A histidine stands at the start of a short helix in this site, with hydrophobic side chains close by and a scattering of arginines around them. It belongs to an HTH crp-type domain-containing protein from a Gemmatimonadota bacterium, and the binder facing it is an antibody Fv.

The target sequence, possibly one domain of the full protein: MSRRLRRVDEKVGSLVLLDVNGRVAQLLLDLADEAGSDKITRRLTHHTIAQMIGSSRETVSRTMRELVDRGYIEISRREILIRDRAALEASAGRS

The starting antibody: VH: EVQLVQSGPELKKPGASVKVSCKASGYTFTSKRMNWVRQAPGQGLEWMGWIRTDTGKTTYADDFKGRFVFSLDTSVSTAYLQISSLKAEDTAVYYCERSFLEGNWGQGTLVTVSS VL: DIQVTQSPSSLSASVGDRVTITCITSTDDLSYFNWYQQKPGKVPKLLISGASFLQPGVPSRFSGSGSGTDFTLTISSLQPEDVATYYCLQDNGLLATFGQGTKVEIK

Modelled complex:
Amino acid sequence: MSRRLRRVDEKVGSLVLLDVNGRVAQLLLDLADEAGSDKITRRLTHHTIAQMIGSSRETVSRTMRELVDRGYIEISRREILIRDRAALEASAGRS
Amino acid sequence: EVQLVQSGPELKKPGASVKVSCKASGYTFTSKRMNWVRQAPGQGLEWMGWIRTDTGKTTYADDFKGRFVFSLDTSVSTAYLQISSLKAEDTAVYYCERSFLEGNWGQGTLVTVSS
Amino acid sequence: DIQVTQSPSSLSASVGDRVTITCITSTDDLSYFNWYQQKPGKVPKLLISGASFLQPGVPSRFSGSGSGTDFTLTISSLQPEDVATYYCLQDNGLLATFGQGTKVEIK
Repeated sequence: MSRRLRRVDEKVGSLVLLDVNGRVAQLLLDLADEAGSDKITRRLTHHTIAQMIGSSRETVSRTMRELVDRGYIEISRREILIRDRAALEASAGRS
Repeated sequence: EVQLVQSGPELKKPGASVKVSCKASGYTFTSKRMNWVRQAPGQGLEWMGWIRTDTGKTTYADDFKGRFVFSLDTSVSTAYLQISSLKAEDTAVYYCERSFLEGNWGQGTLVTVSS
Repeated sequence: DIQVTQSPSSLSASVGDRVTITCITSTDDLSYFNWYQQKPGKVPKLLISGASFLQPGVPSRFSGSGSGTDFTLTISSLQPEDVATYYCLQDNGLLATFGQGTKVEIK
């Protein structure tokens, strides 16, 4: 199976099995892995994140704020920095 | 039930210091950051900054870098705001607020600075 | 730095009128956006979180909308108890900024 097909299968499984918090965490980890860095510099909006995970912008906005409050991520100048990868992985069901 | 209970009103002279407390209950104190918000008489709300209750890391709005210091005592689930070298323009109500997510505000502490 | 421009600074309307308050931010997205009501001598009350999520116990005549840099609070039918000052808040996870406030009065 190609790397691309396996990645699609994993993303579909995450959306089916996770609540919105887990789906956001999974997306951020996927984007960081694609970038090869815990710093996500791709321009994102809460709207585009909501489209990617099949949720509302309002729910994503609240979820992102919760991740910041817990110290799992940090947002600076439109960059998202993963500060606690282990905790974010746990939220996404990646033990 | 989440509660934030602040210390009582303060009357101070210019040049003095004041320390406002905000005691939290009804949740895990270290799970949410604490904001401080100022409101001068007849004026709007001003965000002063926040403190992470798990690490003690602080962020101050530009106008509040200097004489304003946030601190914690996690053993009693309490956040503090200390203002040094008080000026008359520091007269205001000071609020603590939990994380801006759920609308949990302290009742406010009036600090009056007058000669 | 976040800059938030709230308009109008005050308004006067009749009971039953539709009222709209607007906040425009200097930067777009990844921000959390709230609306607060404050009556004289009272602590601020959260009405709307995350731009449009109505808080429990808040009357349904209040609604919030917007995304990006433009956000609105709407009162569909103004009531006497809605006389208050309203504030928006933009919080980007690092910095937060309140709008200047809108004082709402009954004619």

All structures and binding effects here come from computation, not experiment. Numbering runs sequentially along each chain, and antibody residues are labelled heavy-chain or light-chain. Each mutant is compared with the template, the best design up to that point. The first template is the starting antibody, which has no reliable placement on the target.

We begin with heavy-chain Ser31Tyr + light-chain Leu30Phe, in CDR-H1 and CDR-L1, where neither original residue has contacts we can trust. The pair is predicted to diminish binding. The mutant also lacks a dependable pose, so contacts cannot explain the drop.

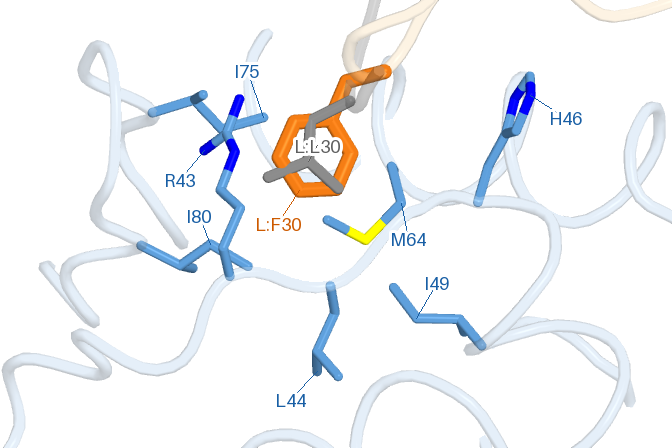
Light-chain Leu30Phe, with the old side chain in gray, the new one in orange, and target residues including Leu44, His46 and Ile75 in blue. Only one of the repeated predictions is pictured each time, with dashes for its possible hydrogen bonds; a bond that most other predictions lack is treated as absent in the text.

Light-chain Gly50Phe + Gly93Tyr puts rings on two glycines, in CDR-L2 and CDR-L3, again with no established contacts. The modelled interface improves, and this mutant becomes the template. A defined pose emerges, with light-chain Phe50 against the target's Glu58, Ser61 and Arg62. Light-chain Tyr93 hydrogen-bonds to the target's His46 and Ser61 backbone while nestling among Met64, Arg65, Val68 and Ile75. Both rings plausibly supply surface that glycine cannot, though their shares are unknown.

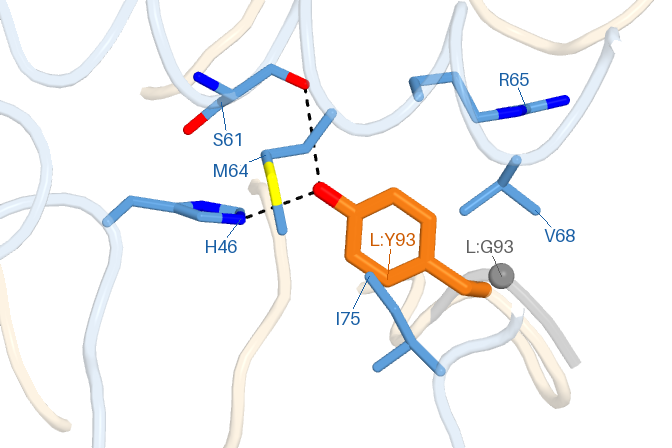
Light-chain Gly93Tyr with the target's His46, Ser61, Met64, Arg65, Val68 and Ile75.

Light-chain Asp29Glu lengthens a CDR-L1 acid that grazes the target's Arg77 and Arg78. The change is predicted to be neutral, and the template stays. Glutamate brushes only Arg77, so the extra reach seems to add nothing.

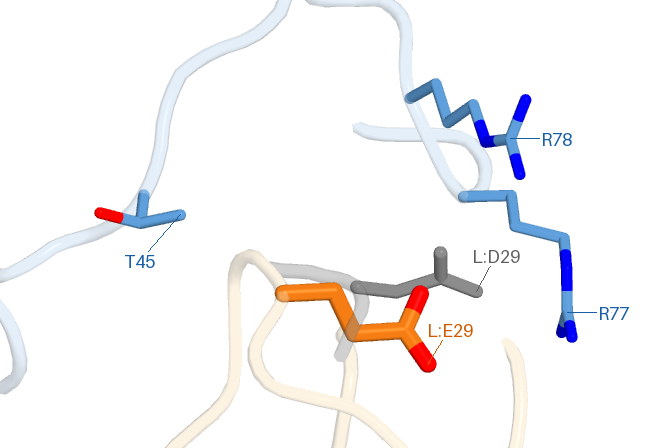
Light-chain Asp29Glu near the target's Thr45, Arg77 and Arg78.

Also in CDR-L1, light-chain Tyr32Ala removes a ring that leans on the target's Arg65 and hydrogen-bonds to it. Predicted binding hardly moves, and the tyrosine is retained. Alanine just skims the target's His46. Heavy-chain Ser99 trades a backbone hydrogen bond to target Arg65 for a bond to Asp69, and light-chain Tyr93 loses its bond to target Ser61. The new bond may partly offset the losses.

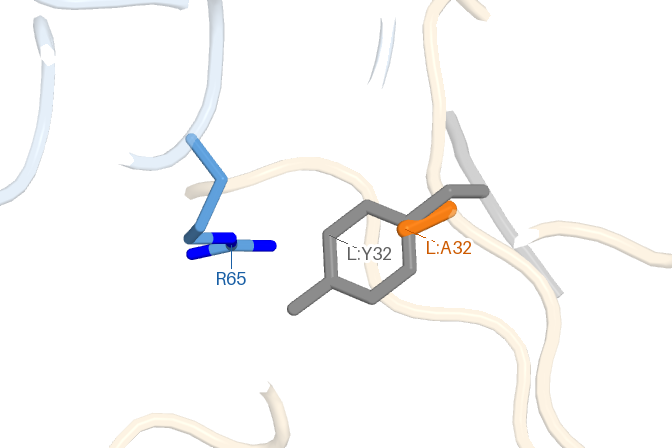
Light-chain Tyr32Ala beside the target's Arg65, with the old binder overlaid on the new pose.

Light-chain Phe50Ser + Tyr93Trp shrinks the residue lying along the target's Glu58, Ser61 and Arg62, and enlarges the one bonded to His46. This mutant is predicted to bind worse, and its placement becomes uncertain. Serine offers little packing surface, while tryptophan is bulkier than tyrosine and lacks its hydroxyl. Either could be responsible.

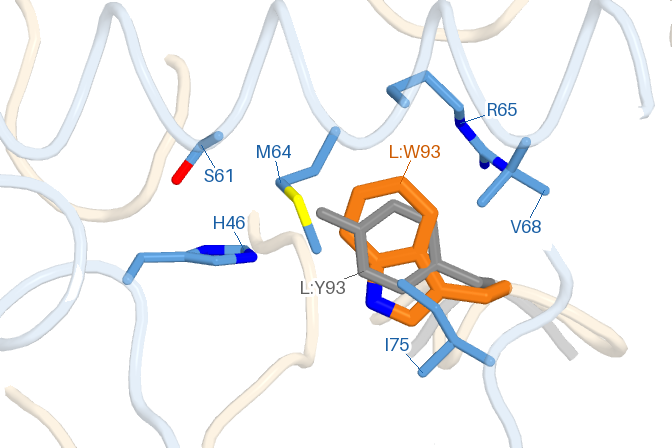
Light-chain Tyr93Trp with the target's His46, Met64, Arg65 and Ile75.

Light-chain Phe53Tyr adds a hydroxyl to a CDR-L2 ring resting on the target's Glu58. Modelled binding is essentially unchanged, so phenylalanine stays. The tyrosine makes only glancing contact with target Arg62, and heavy-chain Arg52 loses its hydrogen bond to the target's Val68 backbone. The hydroxyl apparently finds no useful partner.

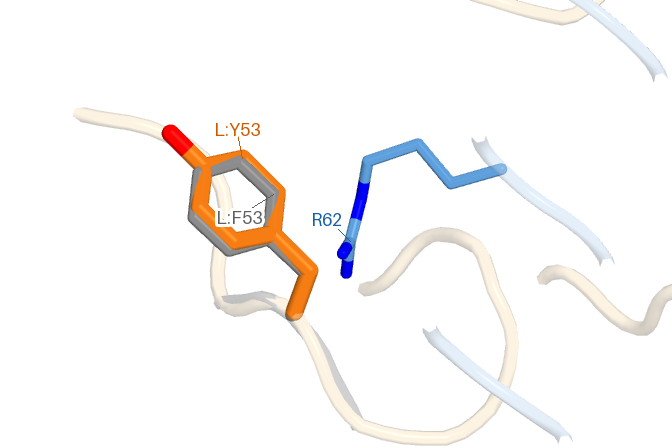
Light-chain Phe53Tyr near the target's Arg62, with the old binder overlaid on the new pose.

Light-chain Phe50Tyr + Tyr93Val alters both the ring beside the target's Arg62 and the ring between His46 and Met64. The modelled interface deteriorates sharply, leaving no trustworthy pose. Valine has neither tyrosine's reach nor its side-chain hydrogen bonding, a likely cost, although the added hydroxyl at light-chain position 50 may contribute.

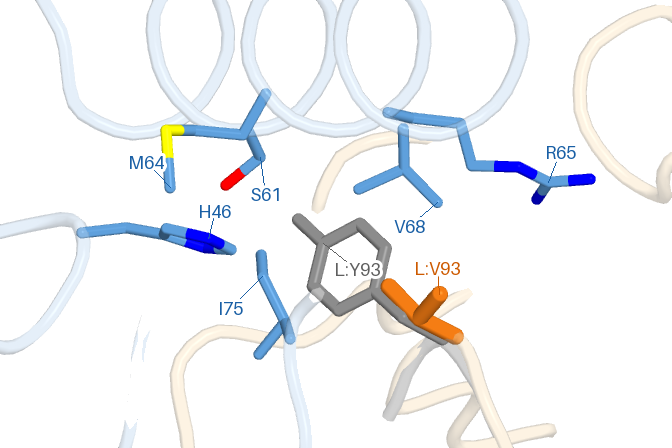
Light-chain Tyr93Val overlaid on the template's pose, with the target's His46, Met64, Val68 and Ile75.

Next is light-chain Asp28Glu + Leu30Ala. The aspartate only brushes the target's Thr45, whereas the leucine sits among Leu44, Thr45, His46, Ile75 and Ile80. The combination is predicted to weaken binding, and the pose is no longer secure. Leaving that largely hydrophobic patch uncovered is the likelier cause, but the pair cannot prove it.

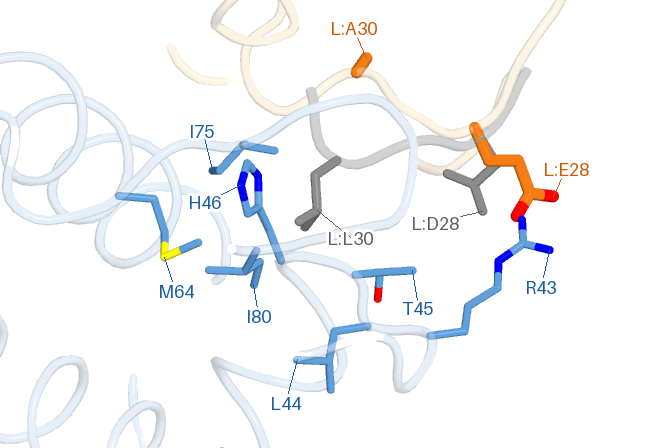
Light-chain Leu30Ala and Asp28Glu overlaid on the template's pose, near the target's Arg43, Leu44, Thr45 and Ile80.

Light-chain Leu30Ser changes that same leucine alone, at its seat by the target's Leu44, Ile75 and Ile80. It is predicted to be strongly deleterious, with no reliable docking. Here the effect belongs to a single position: a small, polar serine is probably a poor substitute for leucine against these greasy side chains.

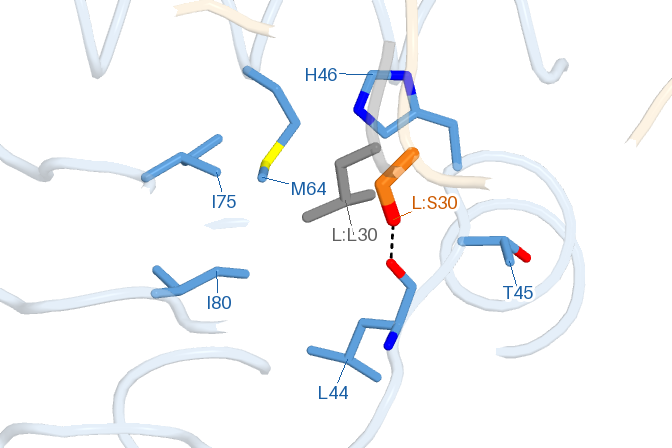
Light-chain Leu30Ser with the target's Leu44, His46, Ile75 and Ile80.

Light-chain Leu30Trp + Phe50Tyr puts a large ring in place of that leucine and a hydroxyl on the phenylalanine along the target's Glu58, Ser61 and Arg62. The mutant is predicted to bind far worse and has no settled position. Tryptophan may be too big for the patch. However, both mutants carrying light-chain Phe50Tyr fare badly, so that change remains a suspect.

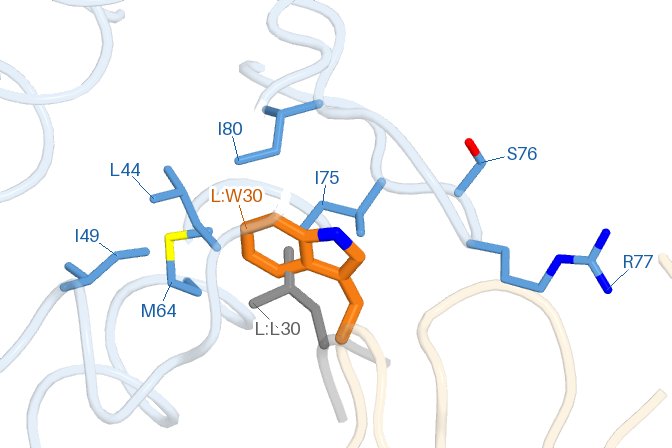
Light-chain Leu30Trp with the target's Leu44, Ile49, Met64, Ile75 and Ile80.

In light-chain Asp28Ser + Ser31Asn, the outgoing aspartate lightly touches the target's Thr45, and the outgoing serine hydrogen-bonds through its backbone to His46. Together they are predicted to diminish binding, and the pose becomes doubtful. Asparagine might disturb the loop that presents this backbone, or the lost negative charge might matter near the target's arginines.

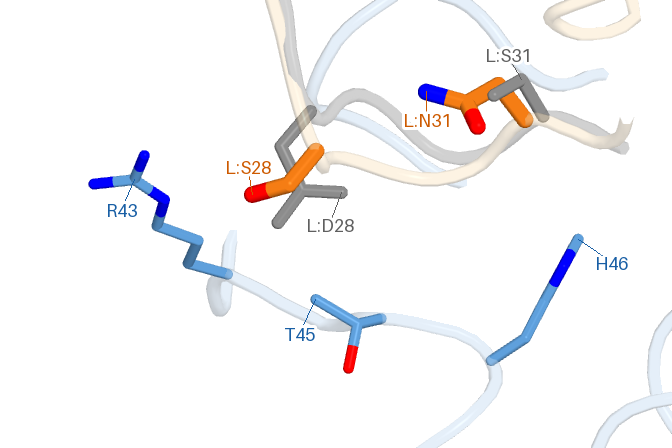
Light-chain Ser31Asn and Asp28Ser near the target's Arg43, Thr45 and His46.

Light-chain Phe33Leu replaces a CDR-L1 residue with no consistent target contact. It is predicted to be beneficial and enters the template. Leucine has no steady contact either, so the interface offers no direct explanation. One possibility is that it changes how the loop is supported from beneath.

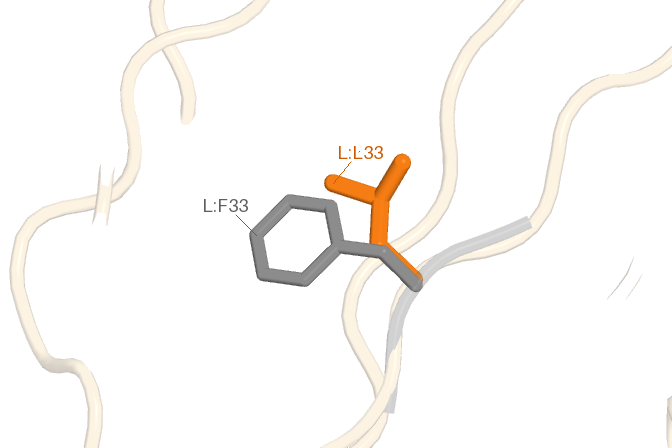
Light-chain Phe33Leu, with no target residue close enough to be drawn.

Light-chain Ser31Asn + Tyr93Lys changes two residues that hydrogen-bond to the target's His46, with the tyrosine also contacting Met64, Arg65, Val68 and Ile75. The pair is predicted to weaken binding greatly, and no clear pose survives. Lysine would bring a positive charge to hydrophobic surface beside an arginine, though the asparagine, seen in an earlier setback too, may share the blame.

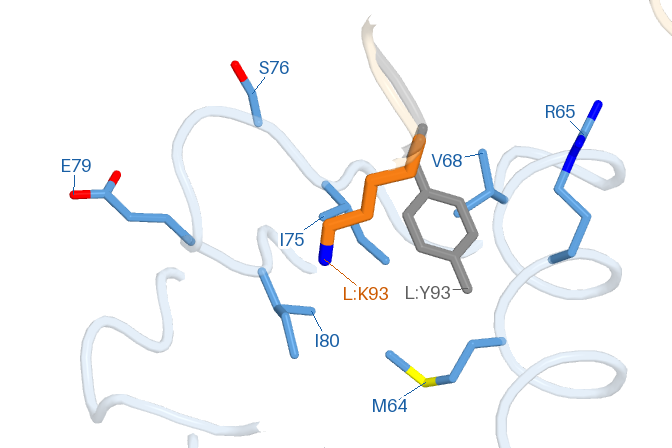
Light-chain Tyr93Lys overlaid on the template's pose, with the target's Met64, Arg65, Val68 and Ile75.

Heavy-chain Leu101Trp + light-chain Leu30Asn swaps two leucines, the first in CDR-H3 against the target's Arg65, the second on the patch around Leu44 and Ile80. The modelled interface deteriorates, and the placement is unreliable. Asparagine is close to leucine in size but polar, which fits a need for hydrophobic contact there. The tryptophan's effect cannot be separated out.

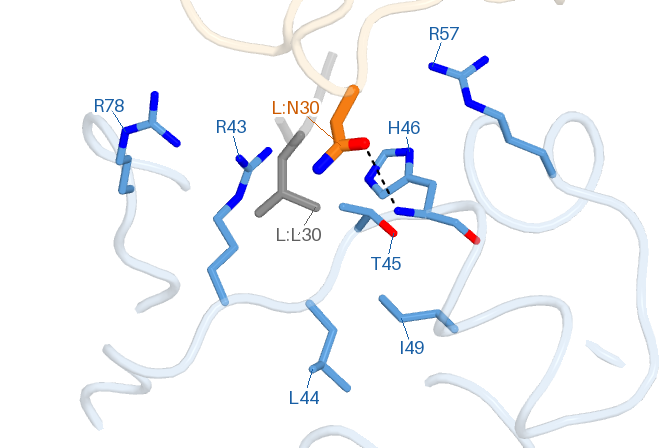
Light-chain Leu30Asn with the target's Arg43, Leu44, Thr45 and His46.

Heavy-chain Lys32Pro replaces a CDR-H1 lysine in slight contact with the target's Asp69. The mutation is predicted to strengthen binding and is carried forward. Proline now sits snugly against that aspartate. Light-chain Phe50 shifts from target Glu58 to Arg65, while light-chain Ser52 and Phe53 pick up target Glu58 and Thr59, respectively. A stiffer loop may help the antibody settle along this helix.

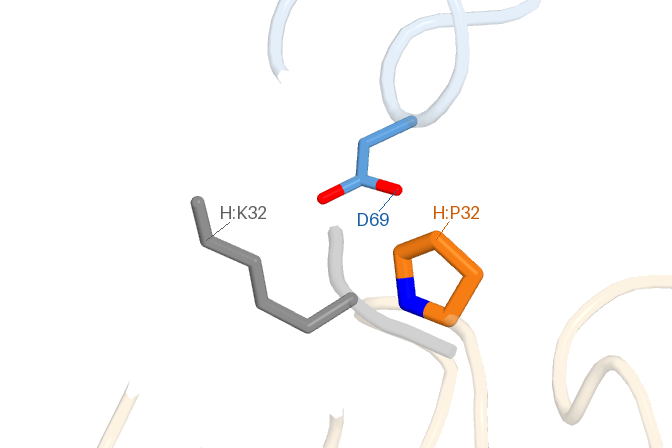
Heavy-chain Lys32Pro beside the target's Asp69.

Heavy-chain Phe100Lys + light-chain Ser31Thr changes a CDR-H3 ring with no lasting target contact and the serine whose backbone bonds to the target's His46. The pair is predicted to boost binding substantially and becomes the template. Threonine keeps the backbone bond, and lysine just reaches target Asp69. Light-chain Tyr32 gains contact with target Ser61, while heavy-chain Leu101 leaves target Arg65 and light-chain Ser52 leaves target Glu58. Charge attraction or a firmer CDR-L1 could help, but these modest shifts do not account for so large a gain.

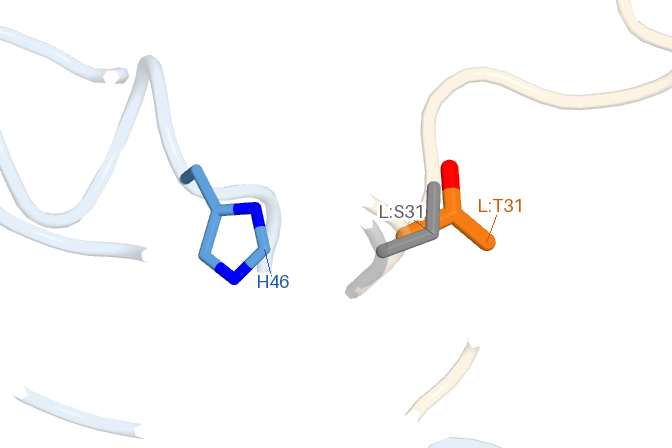
Light-chain Ser31Thr beside the target's His46.

Light-chain Asn92Ile + Tyr93Ala alters a CDR-L3 asparagine that skims the target's Ile75 and the tyrosine bonded to His46 and the Ser61 backbone. This mutant is predicted to bind much worse, with no dependable pose. Alanine gives up the ring and its hydrogen bonding, probably the larger loss, although the isoleucine is not tested alone.

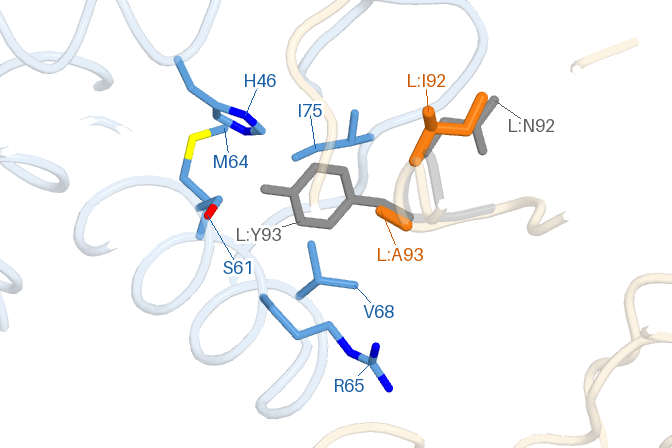
Light-chain Tyr93Ala and Asn92Ile overlaid on the template's pose, with the target's His46, Ser61, Met64 and Ile75.

Heavy-chain Arg52Lys + light-chain Asp29Arg changes two charged residues. The CDR-H2 arginine hydrogen-bonds to the target's backbone at Val68 and Asp69, and the aspartate by now forms salt bridges with the target's Arg43 and Arg78. The pair is predicted to be severely deleterious, and the pose dissolves into uncertainty. Reversing the charge likely turns attraction into repulsion, and lysine may not reproduce arginine's spread of hydrogen bonds.

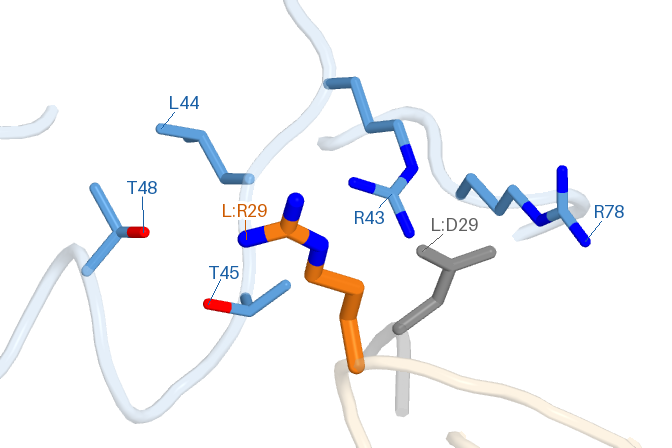
Light-chain Asp29Arg overlaid on the template's pose, near the target's Arg43, Thr45 and Arg78.

The best design overall carries heavy-chain Lys32Pro + Phe100Lys and light-chain Ser31Thr + Phe33Leu + Gly50Phe + Gly93Tyr. It is predicted to bind far better than the starting antibody, with a well-defined modelled interface.

Its sequence: VH: EVQLVQSGPELKKPGASVKVSCKASGYTFTSPRMNWVRQAPGQGLEWMGWIRTDTGKTTYADDFKGRFVFSLDTSVSTAYLQISSLKAEDTAVYYCERSKLEGNWGQGTLVTVSS VL: DIQVTQSPSSLSASVGDRVTITCITSTDDLTYLNWYQQKPGKVPKLLISFASFLQPGVPSRFSGSGSGTDFTLTISSLQPEDVATYYCLQDNYLLATFGQGTKVEIK

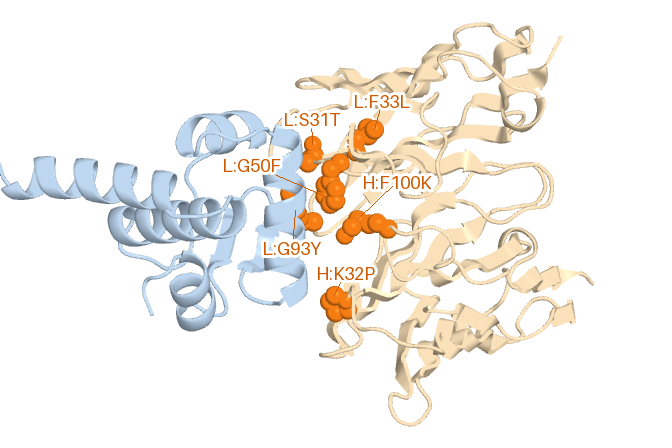
The final complex, with the target in pale blue, the antibody in pale orange, and side chains that differ from the start as orange spheres.

For this target, the predictions favor covering the hydrophobic surface around His46 with two light-chain residues: a medium-sized nonpolar Leu30, against target Leu44, Met64, Ile75 and Ile80, and an aromatic Tyr93, which combines packing with a hydrogen bond to the histidine. Between them, light-chain Thr31 keeps a backbone bond to target His46. Light-chain Phe50 lays a ring along the target's Ser61, Arg62 and Arg65.

Around that core, the models favor complementary charges. Light-chain Asp28 and Asp29 meet the target's Arg43, with Asp29 also reaching Arg78; light-chain Asp91 meets target Arg65; and heavy-chain Lys57 meets target Glu74. Heavy-chain Arg52 and Pro32 hold the end of the target helix at Asp69. Light-chain positions 32 and 53 tolerate the changes tried, while the preference for light-chain Leu33 shows that residues away from the target can count.

The clearest thing to avoid is a small polar residue at light-chain position 30. With less certainty, since they come from paired mutations, the predictions also argue against tryptophan there, replacing light-chain Tyr93 or Phe50, asparagine at light-chain position 31, and a positive charge facing the target's Arg43 and Arg78.